The target was dihydrofolate reductase from Rhodospirillales.

Target sequence: MLISLIVAAAANDVIGRDGQLPWHLPGDLRRFKQLTLGKPILMGRKTWESLPRRPLPGRDNLVISRGGMLGEHDGARWFTGLGAAVAWAQGSGAAELCVIGGAALFRETLPIADRLHLTRVESAVEGDTFMPPVGPDWAEVWSSAPLEENGLFYRYIDFEKAGG

Starting nanobody: QVKLEESGGGLVQAGGSLRLSCAASGRTSSINGMGWFRQTPGKERELVAAISVSGGSTHYADSVKGRFTISRDNAKSTVYLQMNSLKPEDTAVYYCAAYDGLRLTSYWGPGTQVTVSS

Modelled complex:
Amino acid sequence: MLISLIVAAAANDVIGRDGQLPWHLPGDLRRFKQLTLGKPILMGRKTWESLPRRPLPGRDNLVISRGGMLGEHDGARWFTGLGAAVAWAQGSGAAELCVIGGAALFRETLPIADRLHLTRVESAVEGDTFMPPVGPDWAEVWSSAPLEENGLFYRYIDFEKAGG
Amino acid sequence: QVKLEESGGGLVQAGGSLRLSCAASGRTSSINGMGWFRQTPGKERELVAAISVSGGSTHYADSVKGRFTISRDNAKSTVYLQMNSLKPEDTAVYYCAAYDGLRLTSYWGPGTQVTVSS
């Protein structure tokens, strides 16, 4: 099973401010749906609470919460840790698991991930939550032309692990 | 389908100037972003400059700010890169790129070589 990280980050690696994205990029939302539809999505509790709709339709919503109610509730499947969530996705026959945040989960999953789908917002943005460092094992394999929405330039960059 | 063609590359002395052109043809109505990239051998492509659909907003890499200017002629579906005060480190293949917001895909030109001699 492939493990993919999906993240939008500013030039200074900001991914959030006050529990929300510090930008509004409809084109990035469409790309996110295209990348994740029909696949299990894995997120932390704070990311789940930030979703515009819960659960996101057409995808198995997997949520990690250390102190919450476990099992199936609210249209999602809840786990205490990464290992149980990954095992469930493997046992379901999924070919790919999409990790969608937040920062703690990206940090925990980077060592075991195969792909990184990055939306790079090309300016520095004020925020309180940051993408963890992506190590030298990751190689850019594709990038898009630049786009502009709502006063922000951004582009898509895909990375693969191990010599690309 | 969109086709991009770069022109204006060549050999120039350090401190000189070049103007690159990128002509877009075909089904360009869904293009919602354009820019210039450059690549030296053994390195990844670097975003150099980008311009909004309206031409009202621009973005530049720090390495080219104040020296390069991106502009567009909407009537000709053409994007330009004016490169002034050229340095040997600006030597690269320069690529024009356009994003198709309807097809969610990018188009790239074949590239034009810029060589800056000292």
């Amino acid at each position: 099973m492939l493990i993919s990280l999906i993240v939008a980050a500013a030039a200074n690696d900001v991914i959030g401010r006050d529990g929300q994205l510090p930008w509004h990029l409809p084109g990035d939302l469409r790309r996110f749906k295209q990348l994740t539809l029909g696949k299990p999505i894995l997120m932390g509790r704070k990311t789940w609470e930030s979703l515009p709709r819960r659960p996101l339709p057409g995808r198995d919503n997997l949520v990690i919460s250390r102190g919450g109610m476990l099992g199936e509730h609210d249209g999602a499947r809840w786990f205490t840790g990464l290992g149980a969530a990954v095992a469930w996705a493997q046992g379901s026959g999924a070919a790919e698991l999409c990790v969608i945040g937040g920062a703690a989960l990206f940090r925990e999953t980077l060592p075991i991930a195969d792909r990184l789908h990055l939306t790079r917002v090309e300016s520095a943005v004020e925020g309180d939550t940051f993408m963890p460092p992506v190590g030298p094992d990751w190689a850019e394999v594709w990038s898009s032309a630049p786009l502009e929405e709502n006063g922000l330039f951004y582009r898509y960059i895909d990375f693969e692990k191990a010599g690309g | 389908q969109v086709k991009l063609e770069e022109s204006g590359g060549g050999l120039v002395q350090a401190g000189g100037s070049l103007r690159l052109s990128c002509a877009a043809s075909g089904r360009t109505s869904s293009i919602n972003g354009m820019g210039w990239f450059r690549q030296t051998p053994g390195k990844e492509r670097e975003l150099v400059a980008a311009i909004s659909v309206s031409g009202g907003s621009t973005h530049y890499a720090d390495s080219v700010k104040g020296r390069f200017t991106i502009s567009r002629d909407n009537a000709k579906s053409t994007v330009y890169l004016q490169m002034n005060s050229l340095k040997p480190e600006d030597t690269a293949v320069y690529y024009c790129a356009a994003y198709d917001g309807l097809r969610l895909t990018s188009y790239w030109g074949p590239g034009t070589q810029v060589t800056v001699s000292s």

Every structure and change in binding described here came from a computational model judging predicted interfaces, and none was measured.

The first step was S52→D in the nanobody's CDR2 (numbering is sequential along each chain), where the serine lay against target E148. Computed binding went down sharply. The model could not place the variant reliably, probably because aspartate brought a negative charge up to the glutamate. The starting design remained the parent, the best design so far and the basis for the next swap.

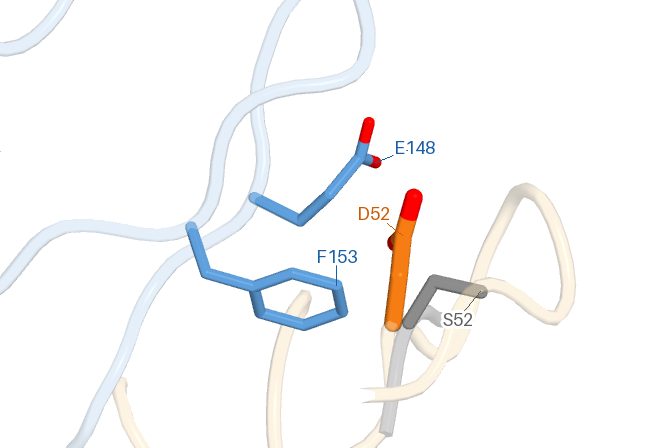
S52→D on the parent's pose near target E148 and F153, with the old side chain gray, the new one orange and target residues blue. The close-ups each come from a single predicted structure, whose polar contacts are dashed; the text counts only contacts that most of the models share.

A97→T + Y99→G changed CDR3, where A97 touched target A145 and Y99 rested on target S144, A145, L147 and Y156. The variant was much less likely to bind, by the model. It had no dependable pose. Removing the broad tyrosine ring was a plausible cause, but this step could not separate the swaps.

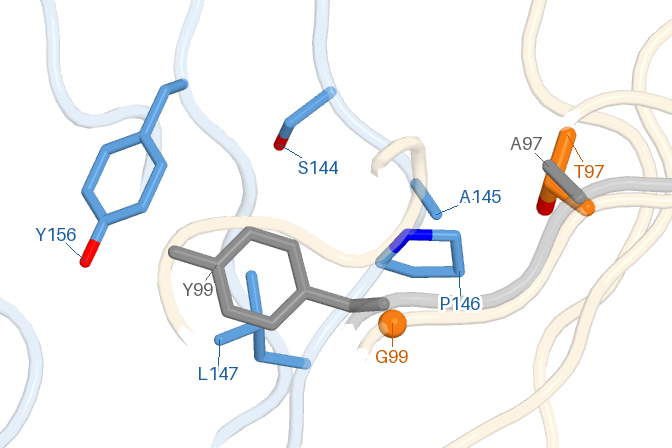
A97→T + Y99→G on the parent's pose, with target S144 to L147 and Y156.

A97→W altered only the alanine that met target A145. The modelled interaction got far weaker. No convincing complex formed, suggesting that tryptophan could not fit where a methyl group had sat.

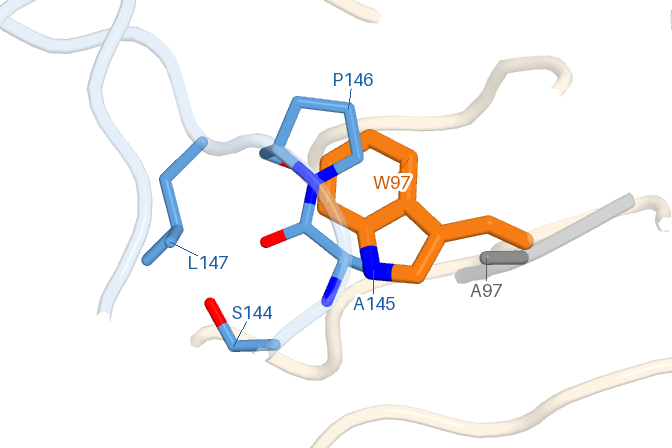
A97→W on the parent's pose, with target S144 to L147.

A97→I put a branched aliphatic side chain at the same contact with target A145. Computed binding stayed about level, and the parent was kept. The nanobody sat differently, however, and I97 made no consistent contact with the target, so the tie was no evidence of spare room in the original arrangement.

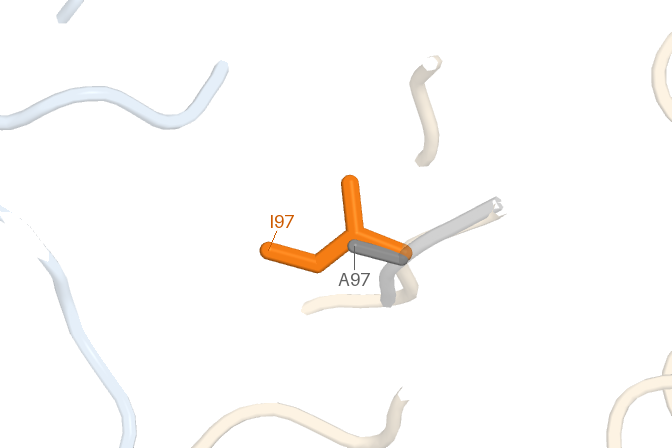
A97→I, with the parent laid onto the variant's pose.

In A50→L + S106→A, the CDR2 alanine had touched target P146 and F153, while the CDR3 serine had hydrogen-bonded to the backbone of target A145. Computed binding fell steeply. The variant's position was uncertain; crowding by leucine, loss of the hydrogen bond, or both could have been responsible.

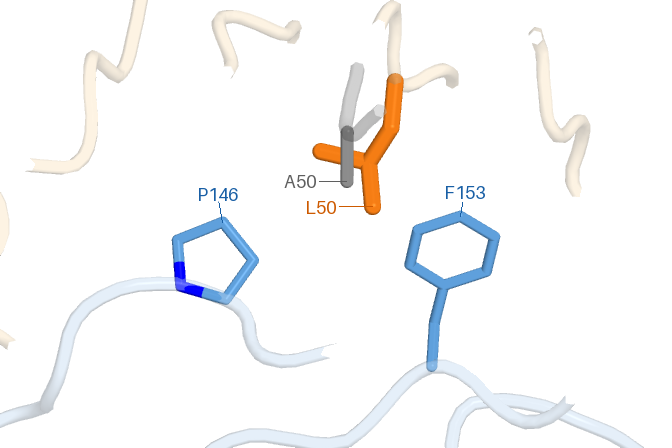
The A50→L swap, with target P146 and F153.

S106→L exchanged that same serine, the partner of the target's A145 backbone, for a larger nonpolar residue. By the model, the nanobody became much less likely to bind. No reliable pose emerged. A leucine side chain cannot hydrogen-bond, which may explain the loss, although its bulk could also have mattered.

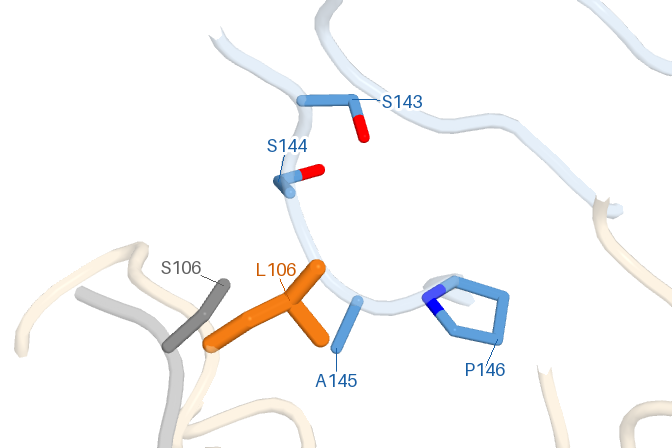
S106→L on the parent's pose, with target S143 to P146.

G55→S added a small polar side chain at a CDR2 position that had no consistent target contact. The modelled interaction got stronger, and this variant became the parent. S55 formed a hydrogen bond to target E148, and nearby binder S52 gained one too. Hydroxyl groups are good donors to a carboxylate, so the loop probably complemented the glutamate better.

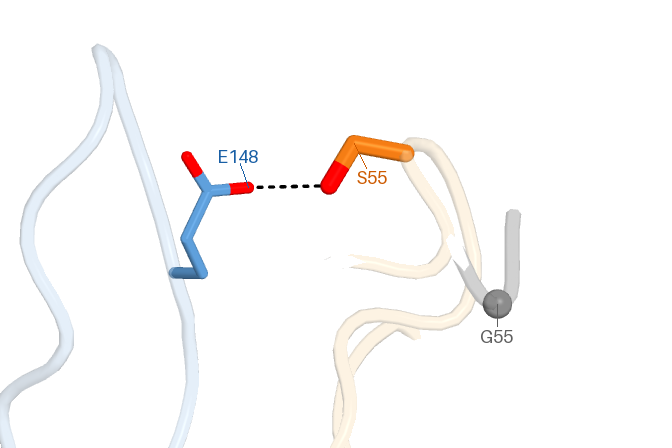
G55→S beside target E148, with the earlier parent laid onto the new pose.

Y99→G, now alone, removed the CDR3 ring that covered target S144, A145, L147 and Y156. Computed binding dropped far below that of the new parent. The model found no trustworthy placement. Losing the tyrosine was thus damaging by itself, presumably because glycine offered little packing surface and loosened the loop.

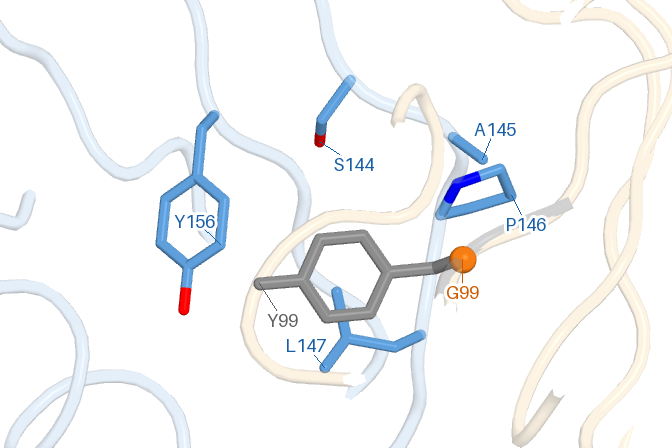
Y99→G on the parent's pose, with target S144 to L147 and Y156.

S106→A took the hydroxyl from a serine that, in this parent, touched target S144 and bonded to the A145 backbone. The modelled interaction weakened greatly, leaving no well-defined pose. Since both small alanine and large leucine fared badly here, the missing hydrogen bond was a likelier explanation than size.

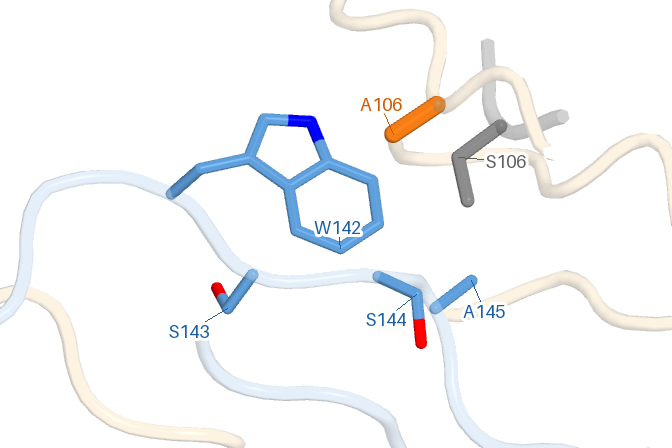
S106→A, with target W142 to A145.

S57→R + T58→V changed neighbours in CDR2: S57 lay against target F153, which T58 only grazed. Computed binding went up, and both swaps passed into the parent. R57 formed a salt bridge with target E148 and contacted G151 and F153, while V58 stayed marginal. These contacts pointed to arginine's reach or charge, but neither swap was tested alone.

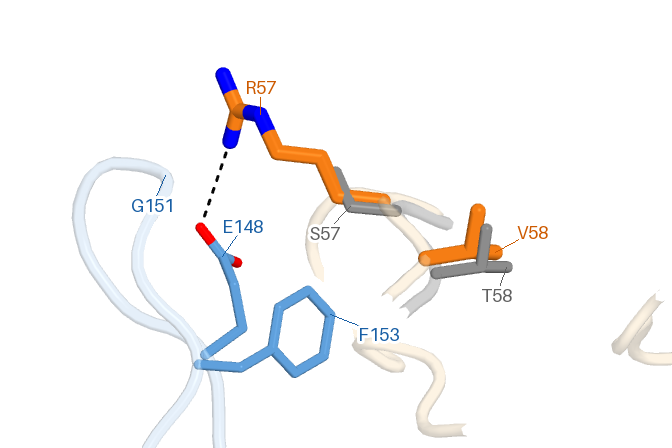
S57→R + T58→V, with target E148, G151 and F153.

G33→W placed a large aromatic group in CDR1, where glycine had only brushed target P146. This variant was far less likely to bind, by the model. It could not be positioned with confidence, probably because the indole exceeded the space available.

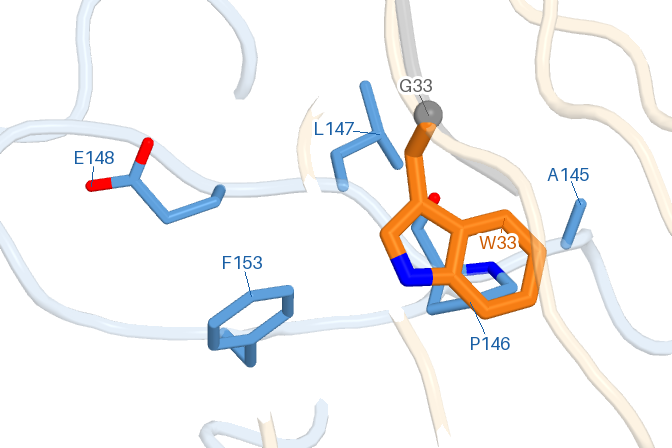
G33→W on the parent's pose, with target A145 to E148 and F153.

N32→R changed the adjacent CDR1 residue, which made glancing contact with target L147. The modelled interaction was essentially unchanged, so the swap was not kept. Arginine also just skimmed L147, as might be expected at the edge of an interface.

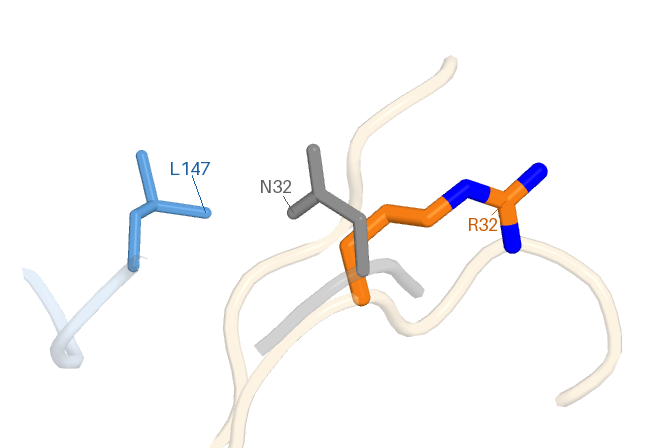
N32→R, with target L147.

G33→S + Y99→G replaced both the glycine near target P146 and the tyrosine lying on target S144, A145, L147 and Y156. Computed binding went down a long way. The nanobody adopted another pose, with S33 against target E148 and G99 lacking any lasting contact. Because Y99→G had been so costly alone, the step said little about serine at position 33.

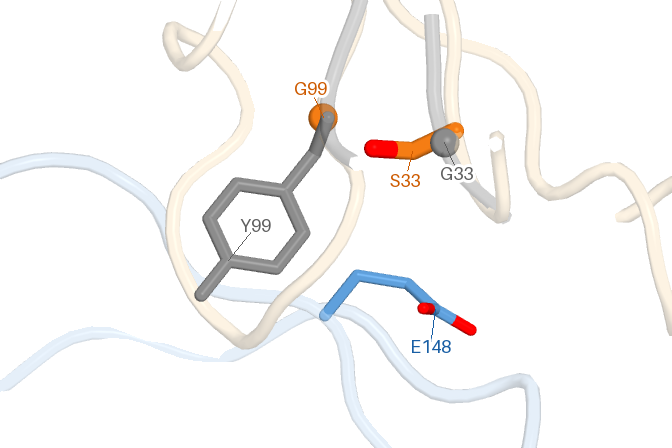
G33→S + Y99→G near target E148, with the parent laid onto the variant's pose.

G33→V introduced a compact branched side chain at that light contact with target P146. The nanobody was more likely to bind, by the model, and became the new parent. V33 nestled against target P146, L147, E148 and F153, and binder S106 gained packing against target A145. In exchange, S55 lost its hydrogen bond to target E148, and Y99 lost contact with target S144 and Y156. Valine apparently filled a space too small for tryptophan, well enough to outweigh those losses.

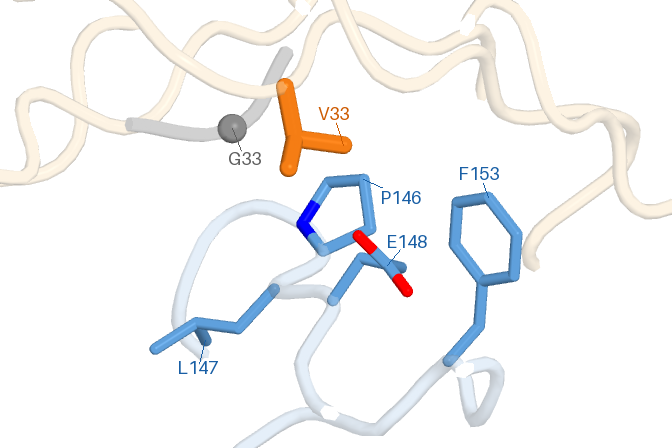
G33→V, with target P146, L147, E148 and F153.

R57→I replaced the CDR2 arginine, which in this parent touched target G151 and F153 but no longer showed the salt bridge. Computed binding held roughly steady, and arginine was retained. I57 kept the contact with F153, suggesting that nonpolar packing mattered more than positive charge here, at least in this parent.

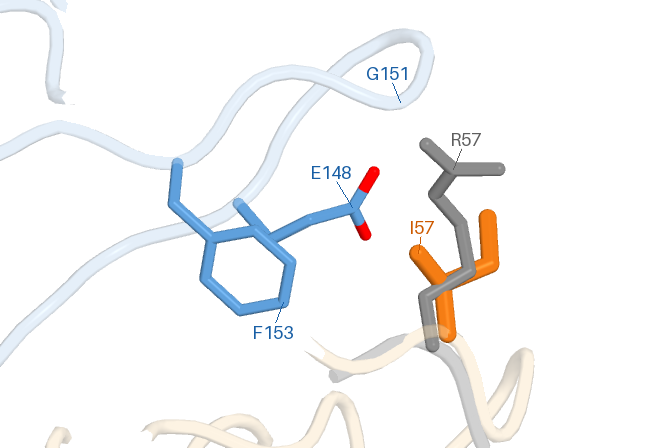
R57→I, with target E148, G151 and F153.

The best design overall carried G33→V + G55→S + S57→R + T58→V. Its modelled interaction was far stronger than the starting nanobody's, and its interface was predicted with confidence.

Final nanobody: QVKLEESGGGLVQAGGSLRLSCAASGRTSSINVMGWFRQTPGKERELVAAISVSSGRVHYADSVKGRFTISRDNAKSTVYLQMNSLKPEDTAVYYCAAYDGLRLTSYWGPGTQVTVSS

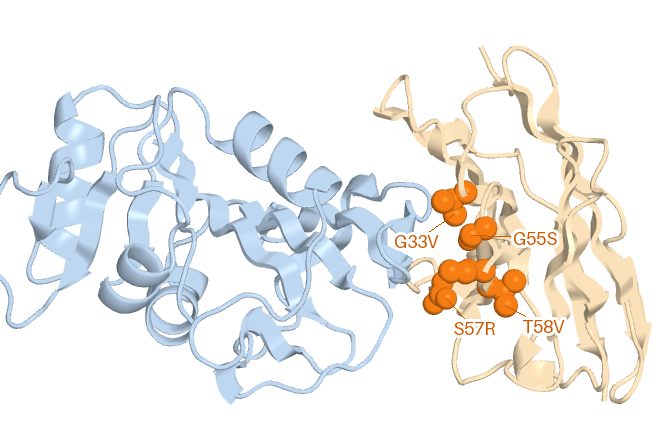
The final complex, with the target pale blue, the nanobody pale orange and side chains that differ from the start as orange spheres.

The predictions favored a binder that fitted closely over the target's S144 to E148 stretch and F153. Compact nonpolar side chains, V33 and A50, met target P146 and F153. In CDR3, small A97 sat against target A145, aromatic Y99 lay on L147, and the S106 hydroxyl bonded to the A145 backbone. Target E148 was suited by a neutral donor at binder position 52; serine at 55 helped when introduced, although its own bond did not persist. At position 57, either arginine or isoleucine served against target F153. Binder H59 and framework residues F37, L47 and W108 added contacts, and framework E44 sat near the like-charged target E140, but none of these was varied.

The predictions disfavored an acidic residue at binder position 52, tryptophan at 33 or 97, glycine in place of Y99, and loss of the hydroxyl at 106. They favored keeping the CDR3 ring and hydrogen bond while adding polar partners near target E148 and modest nonpolar bulk beside P146 and F153.